# Fitting a minibinder to phosphopantetheine adenylyltransferase

How can a small protein suit a site where charged groups, exposed backbone and greasy side chains lie close together? Covering nonpolar surface is generally favorable, but a polar group taken out of water needs a new partner. This is the problem posed by the target, phosphopantetheine adenylyltransferase from Bacteroidota.

Target sequence: MERIAIFPGSFDPFTIGHESVVRRALPMFDKVIIMIGFNTNKRSFFPLEKRKGWIAKVFKGESKVEVRTHEGLTVDFARSVNANYILRGLRTSADFEYERAIAQMNKKLFPEIETVFLLTMPEHTPVNSSIVRDIILHGGDASMFIPSGLDMAEFTLDHE

Starting binder, 63 residues: RRKKIRFEIFVYPKDVSFDDIDGDRYMVYAIDENGNEDPLGSFEDEDEAKAAKKEYEEEYARQ

Modelled complex:
Amino acid sequence: MERIAIFPGSFDPFTIGHESVVRRALPMFDKVIIMIGFNTNKRSFFPLEKRKGWIAKVFKGESKVEVRTHEGLTVDFARSVNANYILRGLRTSADFEYERAIAQMNKKLFPEIETVFLLTMPEHTPVNSSIVRDIILHGGDASMFIPSGLDMAEFTLDHE
Amino acid sequence: RRKKIRFEIFVYPKDVSFDDIDGDRYMVYAIDENGNEDPLGSFEDEDEAKAAKKEYEEEYARQ
């Protein structure tokens, strides 16, 4: 059976923490699908098409990584692509308690799903998308938190 | 004999999720007499969580 993992998130934006989790998971799976979740009723910080393009650039040349977008339940997407794994990263014990509850609810909806957790690298504990967004909003330099293949100039606010 | 189930709302910090749940930090749990916690749903708004909790309680009371 092909081992396909879904790595769901808003990735607004994708960070070095996310990148580390995906790259460390690659030996464990045949494919990792980075699923950008969106809600048409919520405004994202960055446009969906930009977020998708950034992740695709980070993993250019990595045949085991695919980037997709999805509105709705993660388990519906997982079922549609024959994925039986959800991949998540954990930074703190508080992350675990929350992520455990989400995983339990997903298991009720799709009993064949398994959620696999990877602990984030210690140096990535303070890394999250909201810190990056806050730095950008205040005109700061977030380059230490974004993947090296991306330029901070690409992270300007879109006025569209 | 009726099972003793209580329903609780737990509020997580806004940055609790690795990325996805900035808005859905209110979790409603069903808790049995042995302390087993069953997550029923997550909500962005405290009022939504309160309404959901009340609905779960009413549904349970009708059983």

All structures and changes in binding described here are computed, and none has been checked by measurement. Each variant is made from, and compared with, the current lead. Residues belong to the binder unless labelled as the target's.

## Variant 1

Q: What does D22S/M27V/D38K/L40F do to the starting design?

A: Predicted binding is reduced, and the start remains the lead. No reliable complex emerges. Originally, M27 on strand 2 rests against target Y98, A101 and M105, while D38 on strand 3 pairs with target K108. Lysine could turn that attraction into repulsion, although any of the four mutations may contribute.

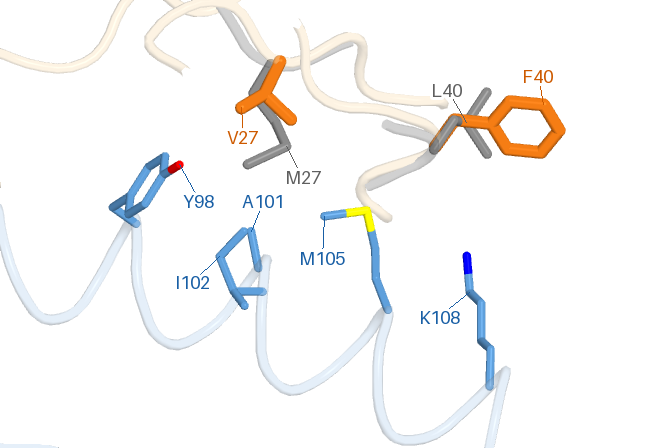
M27V and L40F, overlaid on the earlier pose near target Y98, M105 and K108, with old side chains gray, new ones orange and target residues blue. Throughout, dashed lines are the polar contacts of just the one model drawn; the discussion ignores those that don't recur across predictions.

## Variant 2

Q: How does M27I fare alone?

A: Computed binding goes up, making this the current lead. Isoleucine keeps contact with target Y98 and M105 but leaves target A101; its stiffer, branched side chain may suit this patch. Elsewhere, D22 gains a salt bridge to target K42, which R25 also approaches despite their like charges. Target Y98 gains contact with R25 and loses its hydrogen bond to the D24 backbone.

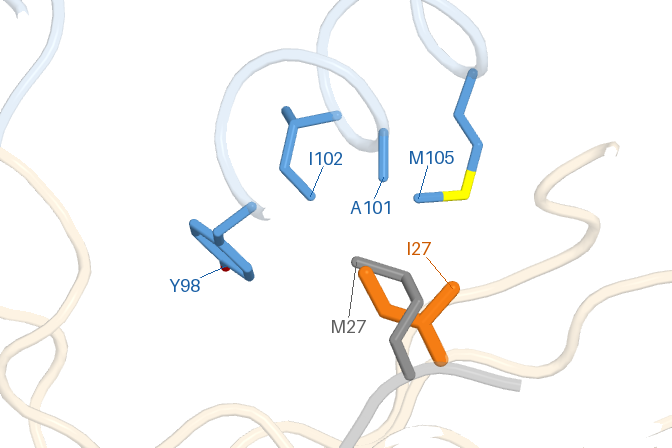
M27I beside target Y98, A101, I102 and M105.

## Variant 3

Q: What follows from D19E/R25I/P39D?

A: This is expected to be a much weaker binder, and it cannot be placed reliably. In the lead, loop residue D19 bonds to the backbone of target S10, R25 lies against target Y98, and P39 on strand 3 meets target A101, Q104 and M105. A charge on that largely nonpolar patch is one plausible cost.

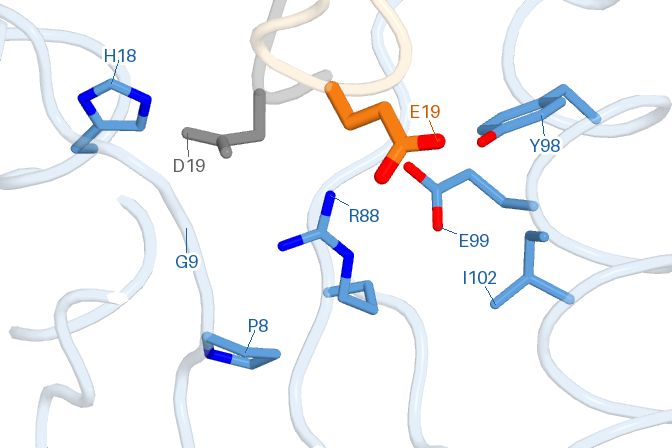
D19E, overlaid on the earlier pose near target G9, H18 and R88.

## Variant 4

Q: What is the effect of Y12Q, on strand 1?

A: Computed binding goes down sharply, and the bound arrangement becomes uncertain. Y12 lies against target E97 and Y98. Glutamine keeps a polar tip but lacks the broad, flat ring, suggesting that aromatic packing matters here.

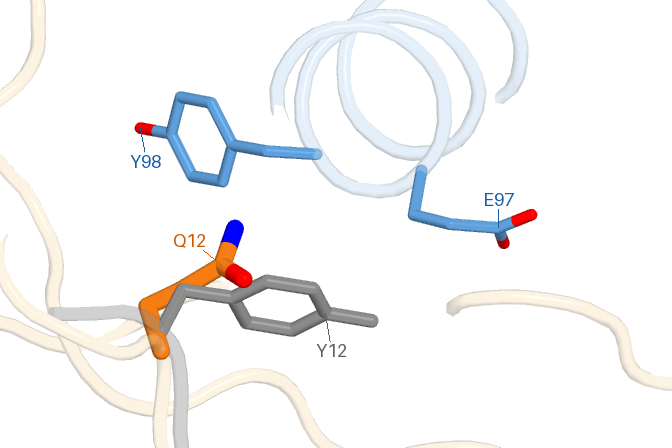
Y12Q, overlaid on the earlier pose beside target E97 and Y98.

## Variant 5

Q: How does F18V/Y29W compare with the current lead?

A: It is inferior by the score. Loop residue F18 fills a pocket lined by target F7, H18, V21, G89, R91 and T120. Valine packs only against target G89 and R91, with a backbone hydrogen bond to target H18, and probably underfills the space. On strand 2, W29 reaches target R100 and A101; elsewhere, the D22 salt bridge disappears.

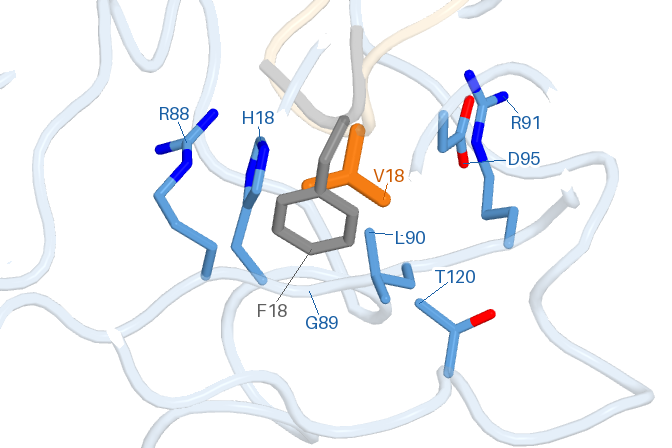
F18V among target H18, G89, R91 and T120.

## Variant 6

Q: What happens with D19N/I27L?

A: Predicted binding is greatly reduced, with no dependable model of the complex. Asparagine removes the charge beside target G9 and S10, while leucine shifts the side-chain branch facing target Y98 and M105. Both look conservative, and their effects cannot be separated.

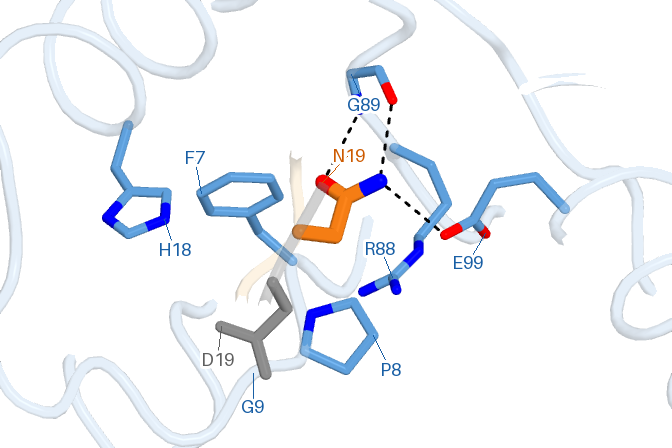
D19N near target G9, H18 and R88.

## Variant 7

Q: Where does V16N/F18Y/D22W/P39Y stand?

A: It is far inferior by the score, and its placement is unresolved. V16N makes a loop contact with target A94 and Y98 polar, D22W removes the charge paired with target K42, and the tyrosines enlarge two packed residues. Any of these could be costly.

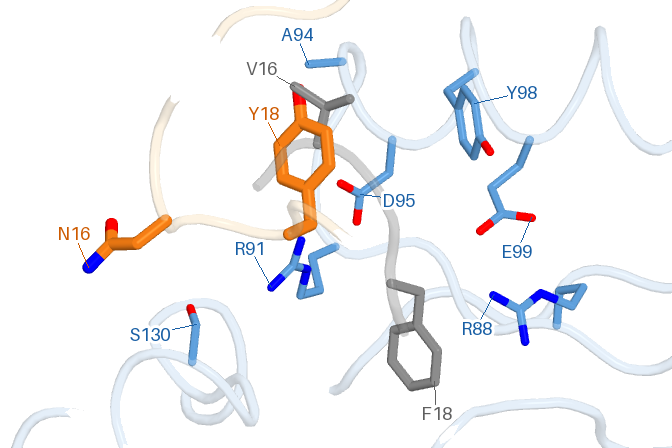
F18Y and V16N, overlaid on the earlier pose near target R91, A94 and Y98.

## Variant 8

Q: What does the loop mutation D20G do?

A: Computed binding goes down. D20 forms a salt bridge with target R91 and a hydrogen bond to the backbone of target S129. Glycine instead bonds through its backbone to target S10, while I21 moves from target Y98 to target G9 and D22 loses its salt bridge. The aspartate may help position this version of the loop.

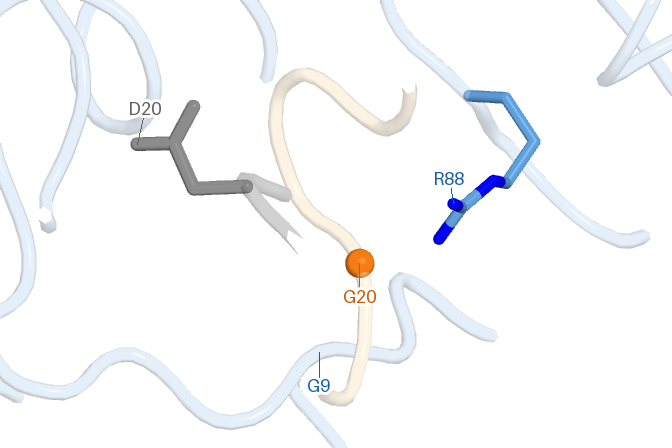
D20G near target G9 and R88, with the old binder overlaid on the new pose.

## Variant 9

Q: How does D19G/I27V/E44K turn out?

A: A much weaker binder is expected, and no trustworthy pose is found. The mutations remove the carboxylate that bonds to target S10, shorten the side chain against target Y98 and M105, and reverse a loop charge paired with target K42. The share of each is unknown.

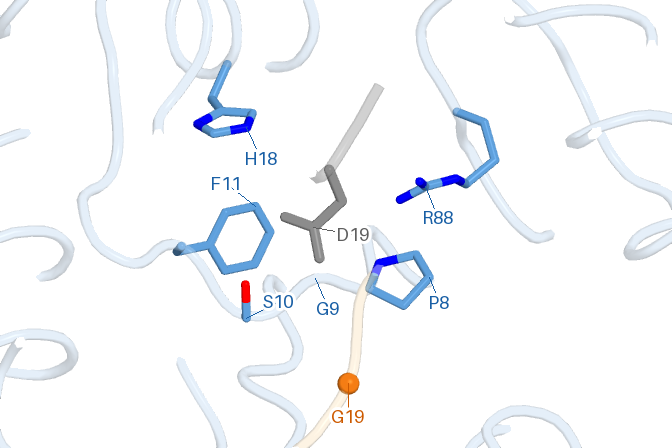
D19G, overlaid on the earlier pose near target G9, S10 and H18.

## Variant 10

Q: What comes of F10K/D22P?

A: Predicted binding is improved, and both mutations join M27I in the current lead. The contacts do not readily explain why. Position 10 on strand 1 has no lasting target contact before or after. Proline gives up the salt bridge to target K42, and E37 loses one to target R100. Possible benefits are a stiffer loop and the end of R25's close approach to target K42.

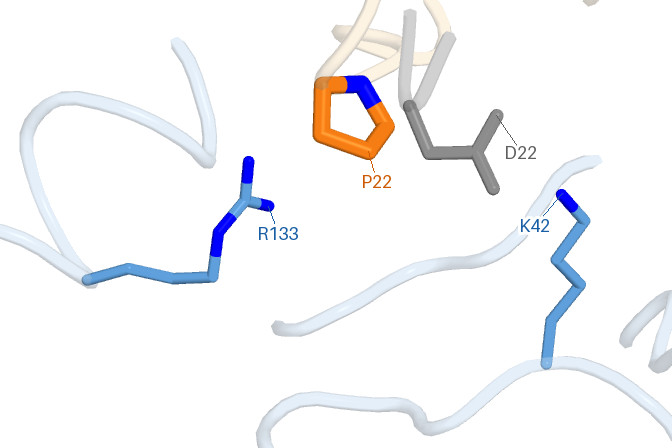
D22P with target K42 and R133.

## Variant 11

Q: What does D20G do in this new background?

A: The variant is expected to be a weaker binder. The aspartate's contacts with target R91, N128 and S129 vanish, and glycine makes no persistent replacement, which probably accounts for the decline.

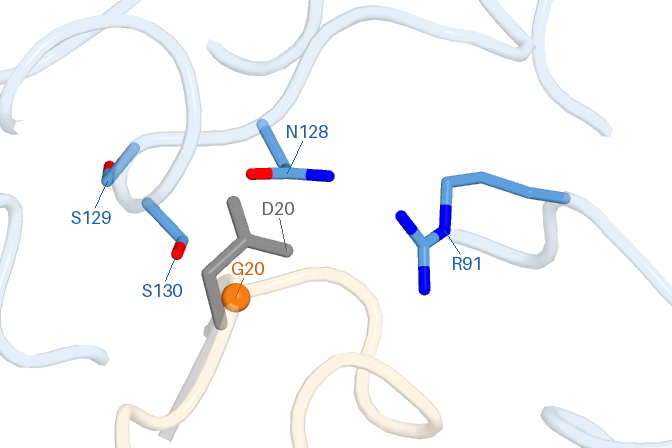
D20G beside target R91, N128, S129 and S130.

## Variant 12

Q: How does F18Y/R25M/D38G perform?

A: Computed binding goes down steeply. Y18 stays in the pocket and bonds to the backbone of target G17, though contact with target F7 is lost. M25 preserves packing against target Y98, whereas G38 forfeits the salt bridge to target K108. That loss, or a loosening of strand 3 by glycine, may contribute.

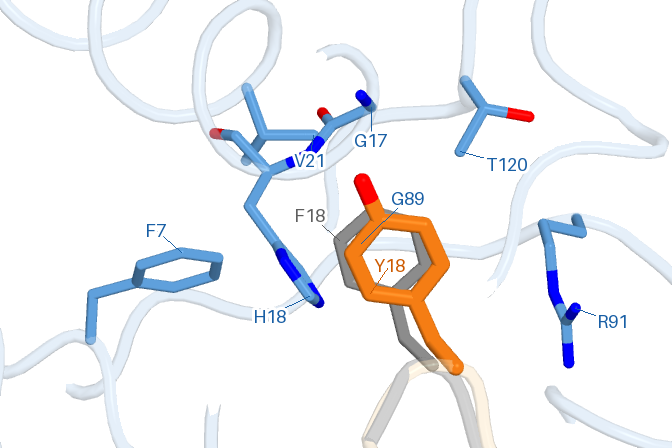
F18Y among target F7, G17, H18 and V21.

## Variant 13

Q: What is the result of S17G/F18Y?

A: Predicted binding is essentially unchanged, so the lead stays. Glycine gives up serine's hydrogen bonds to target R88 and E99 but adds a backbone bond to target D95. The backbone of Y18 takes over serine's two partners, and its hydroxyl bonds to target G17. Tyrosine thus seems tolerable, at least beside glycine.

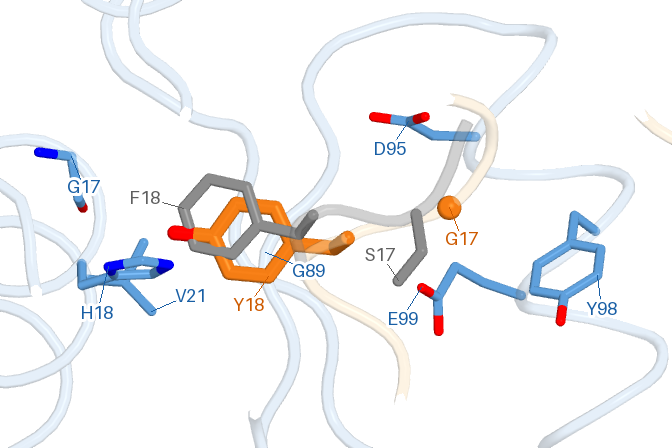
F18Y and S17G near target G17, H18, D95 and E99.

## Variant 14

Q: What should be expected of D15W/S17L/D20S/I27H?

A: It is far inferior by the score and yields no convincing complex. The loop loses side chains that bond to target S130, R88, E99 and R91, and polar histidine replaces isoleucine against target Y98 and M105. Crowding by tryptophan and leucine is another possible cause.

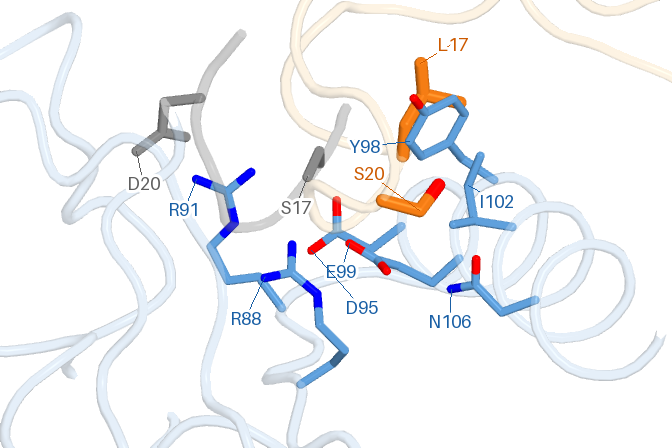
D20S and S17L, overlaid on the earlier pose near target R88, R91 and E99.

## Variant 15

Q: How does D15G/S17G/D20G/S42L fare?

A: It is expected to be a stronger binder and becomes the current lead. The glycines bond through their backbones: G15 to target R91, G17 to target R91 and D95, and G20 to target S130. F18 adds contacts with target R88 and E99, and D19 bonds to target H18. On strand 3, L42 settles against target I102, which serine only grazed. Since D20G alone was unfavorable, its companions presumably offset or alter its effect.

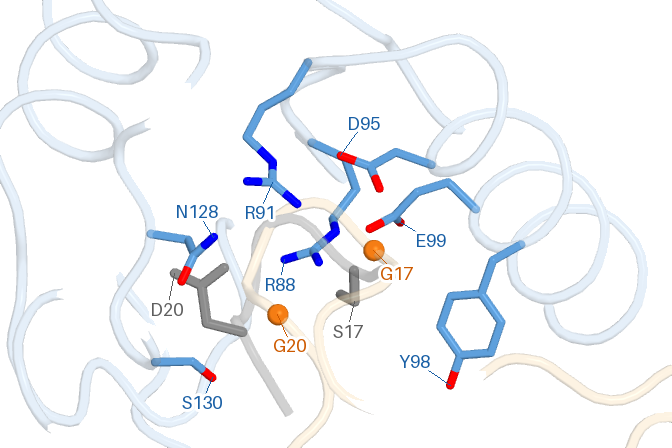
S17G and D20G with target R91, D95 and S130.

## Variant 16

Q: What does Y12F/I21A/P22D change?

A: Computed binding goes up, and all three mutations carry forward. F12 retains contact with target E97 and Y98, suggesting that the hydroxyl is dispensable. A21 no longer reaches target Y98, while L42 now does. Position 22 still only brushes target R133. No single mutation can take the credit.

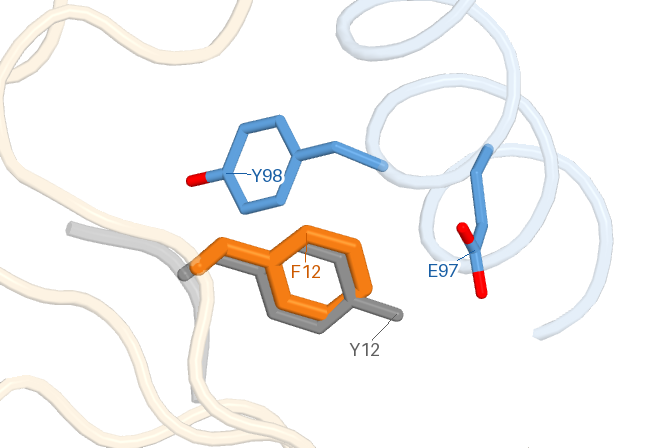
Y12F beside target E97 and Y98.

## Variant 17

Q: How does K14R/E37D/E44P compare?

A: Predicted binding is reduced. D37 trades a like-charge approach to target E97 for a salt bridge with target R100, while R14 finds no stable partner. However, P44 loses the bridge to target K42, D19 loses one to target R88, and R25 and P39 each shed some packing. These losses seem to outweigh the gains, which include D22 pairing with target R133.

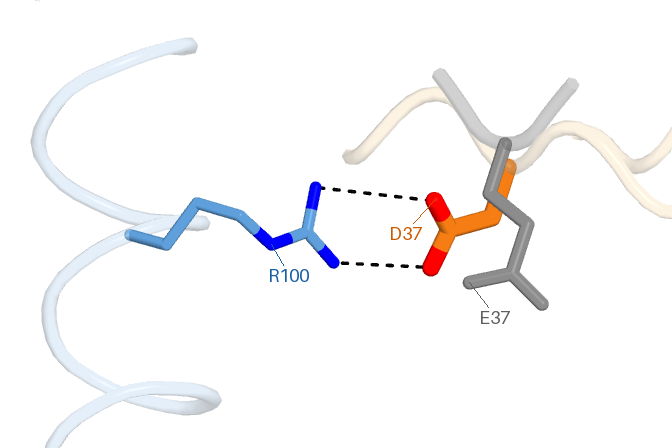
E37D with target R100.

## What this target wants

The best design is variant 16, expected to be a far stronger binder than the start, with a confidently modelled interface. It carries F10K/Y12F/D15G/S17G/D20G/I21A/M27I/S42L, position 22 having returned to aspartate.

Final sequence: RRKKIRFEIKVFPKGVGFDGADGDRYIVYAIDENGNEDPLGLFEDEDEAKAAKKEYEEEYARQ

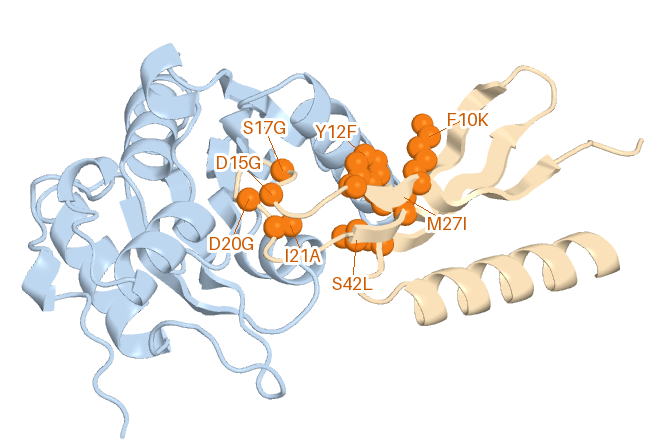
The final complex, with the target pale blue, the binder pale orange and side chains that differ from the start as orange spheres.

The predictions favor a loop that places an aromatic ring at position 18 among target F7, H18, V21 and T120, followed by D19 facing target H18 and R88. Glycines at 15 and 17, adopted within a group of mutations, offer backbone hydrogen bonds around target R91 and D95.

Along the target helix bearing Y98, I102 and M105, they favor nonpolar cover: a ring at 12, together with V16, I27, P39 and L42. Complementary charges border this surface in the final model, pairing K10 with target E97, D38 with target K108 and E44 with target K42.

The clearest predicted changes to avoid are replacing the ring at 12 with glutamine and making D20G on its own. Combined mutations also argue, less directly, against shrinking F18, replacing D19 or P39, and removing the negative charges at 38 and 44.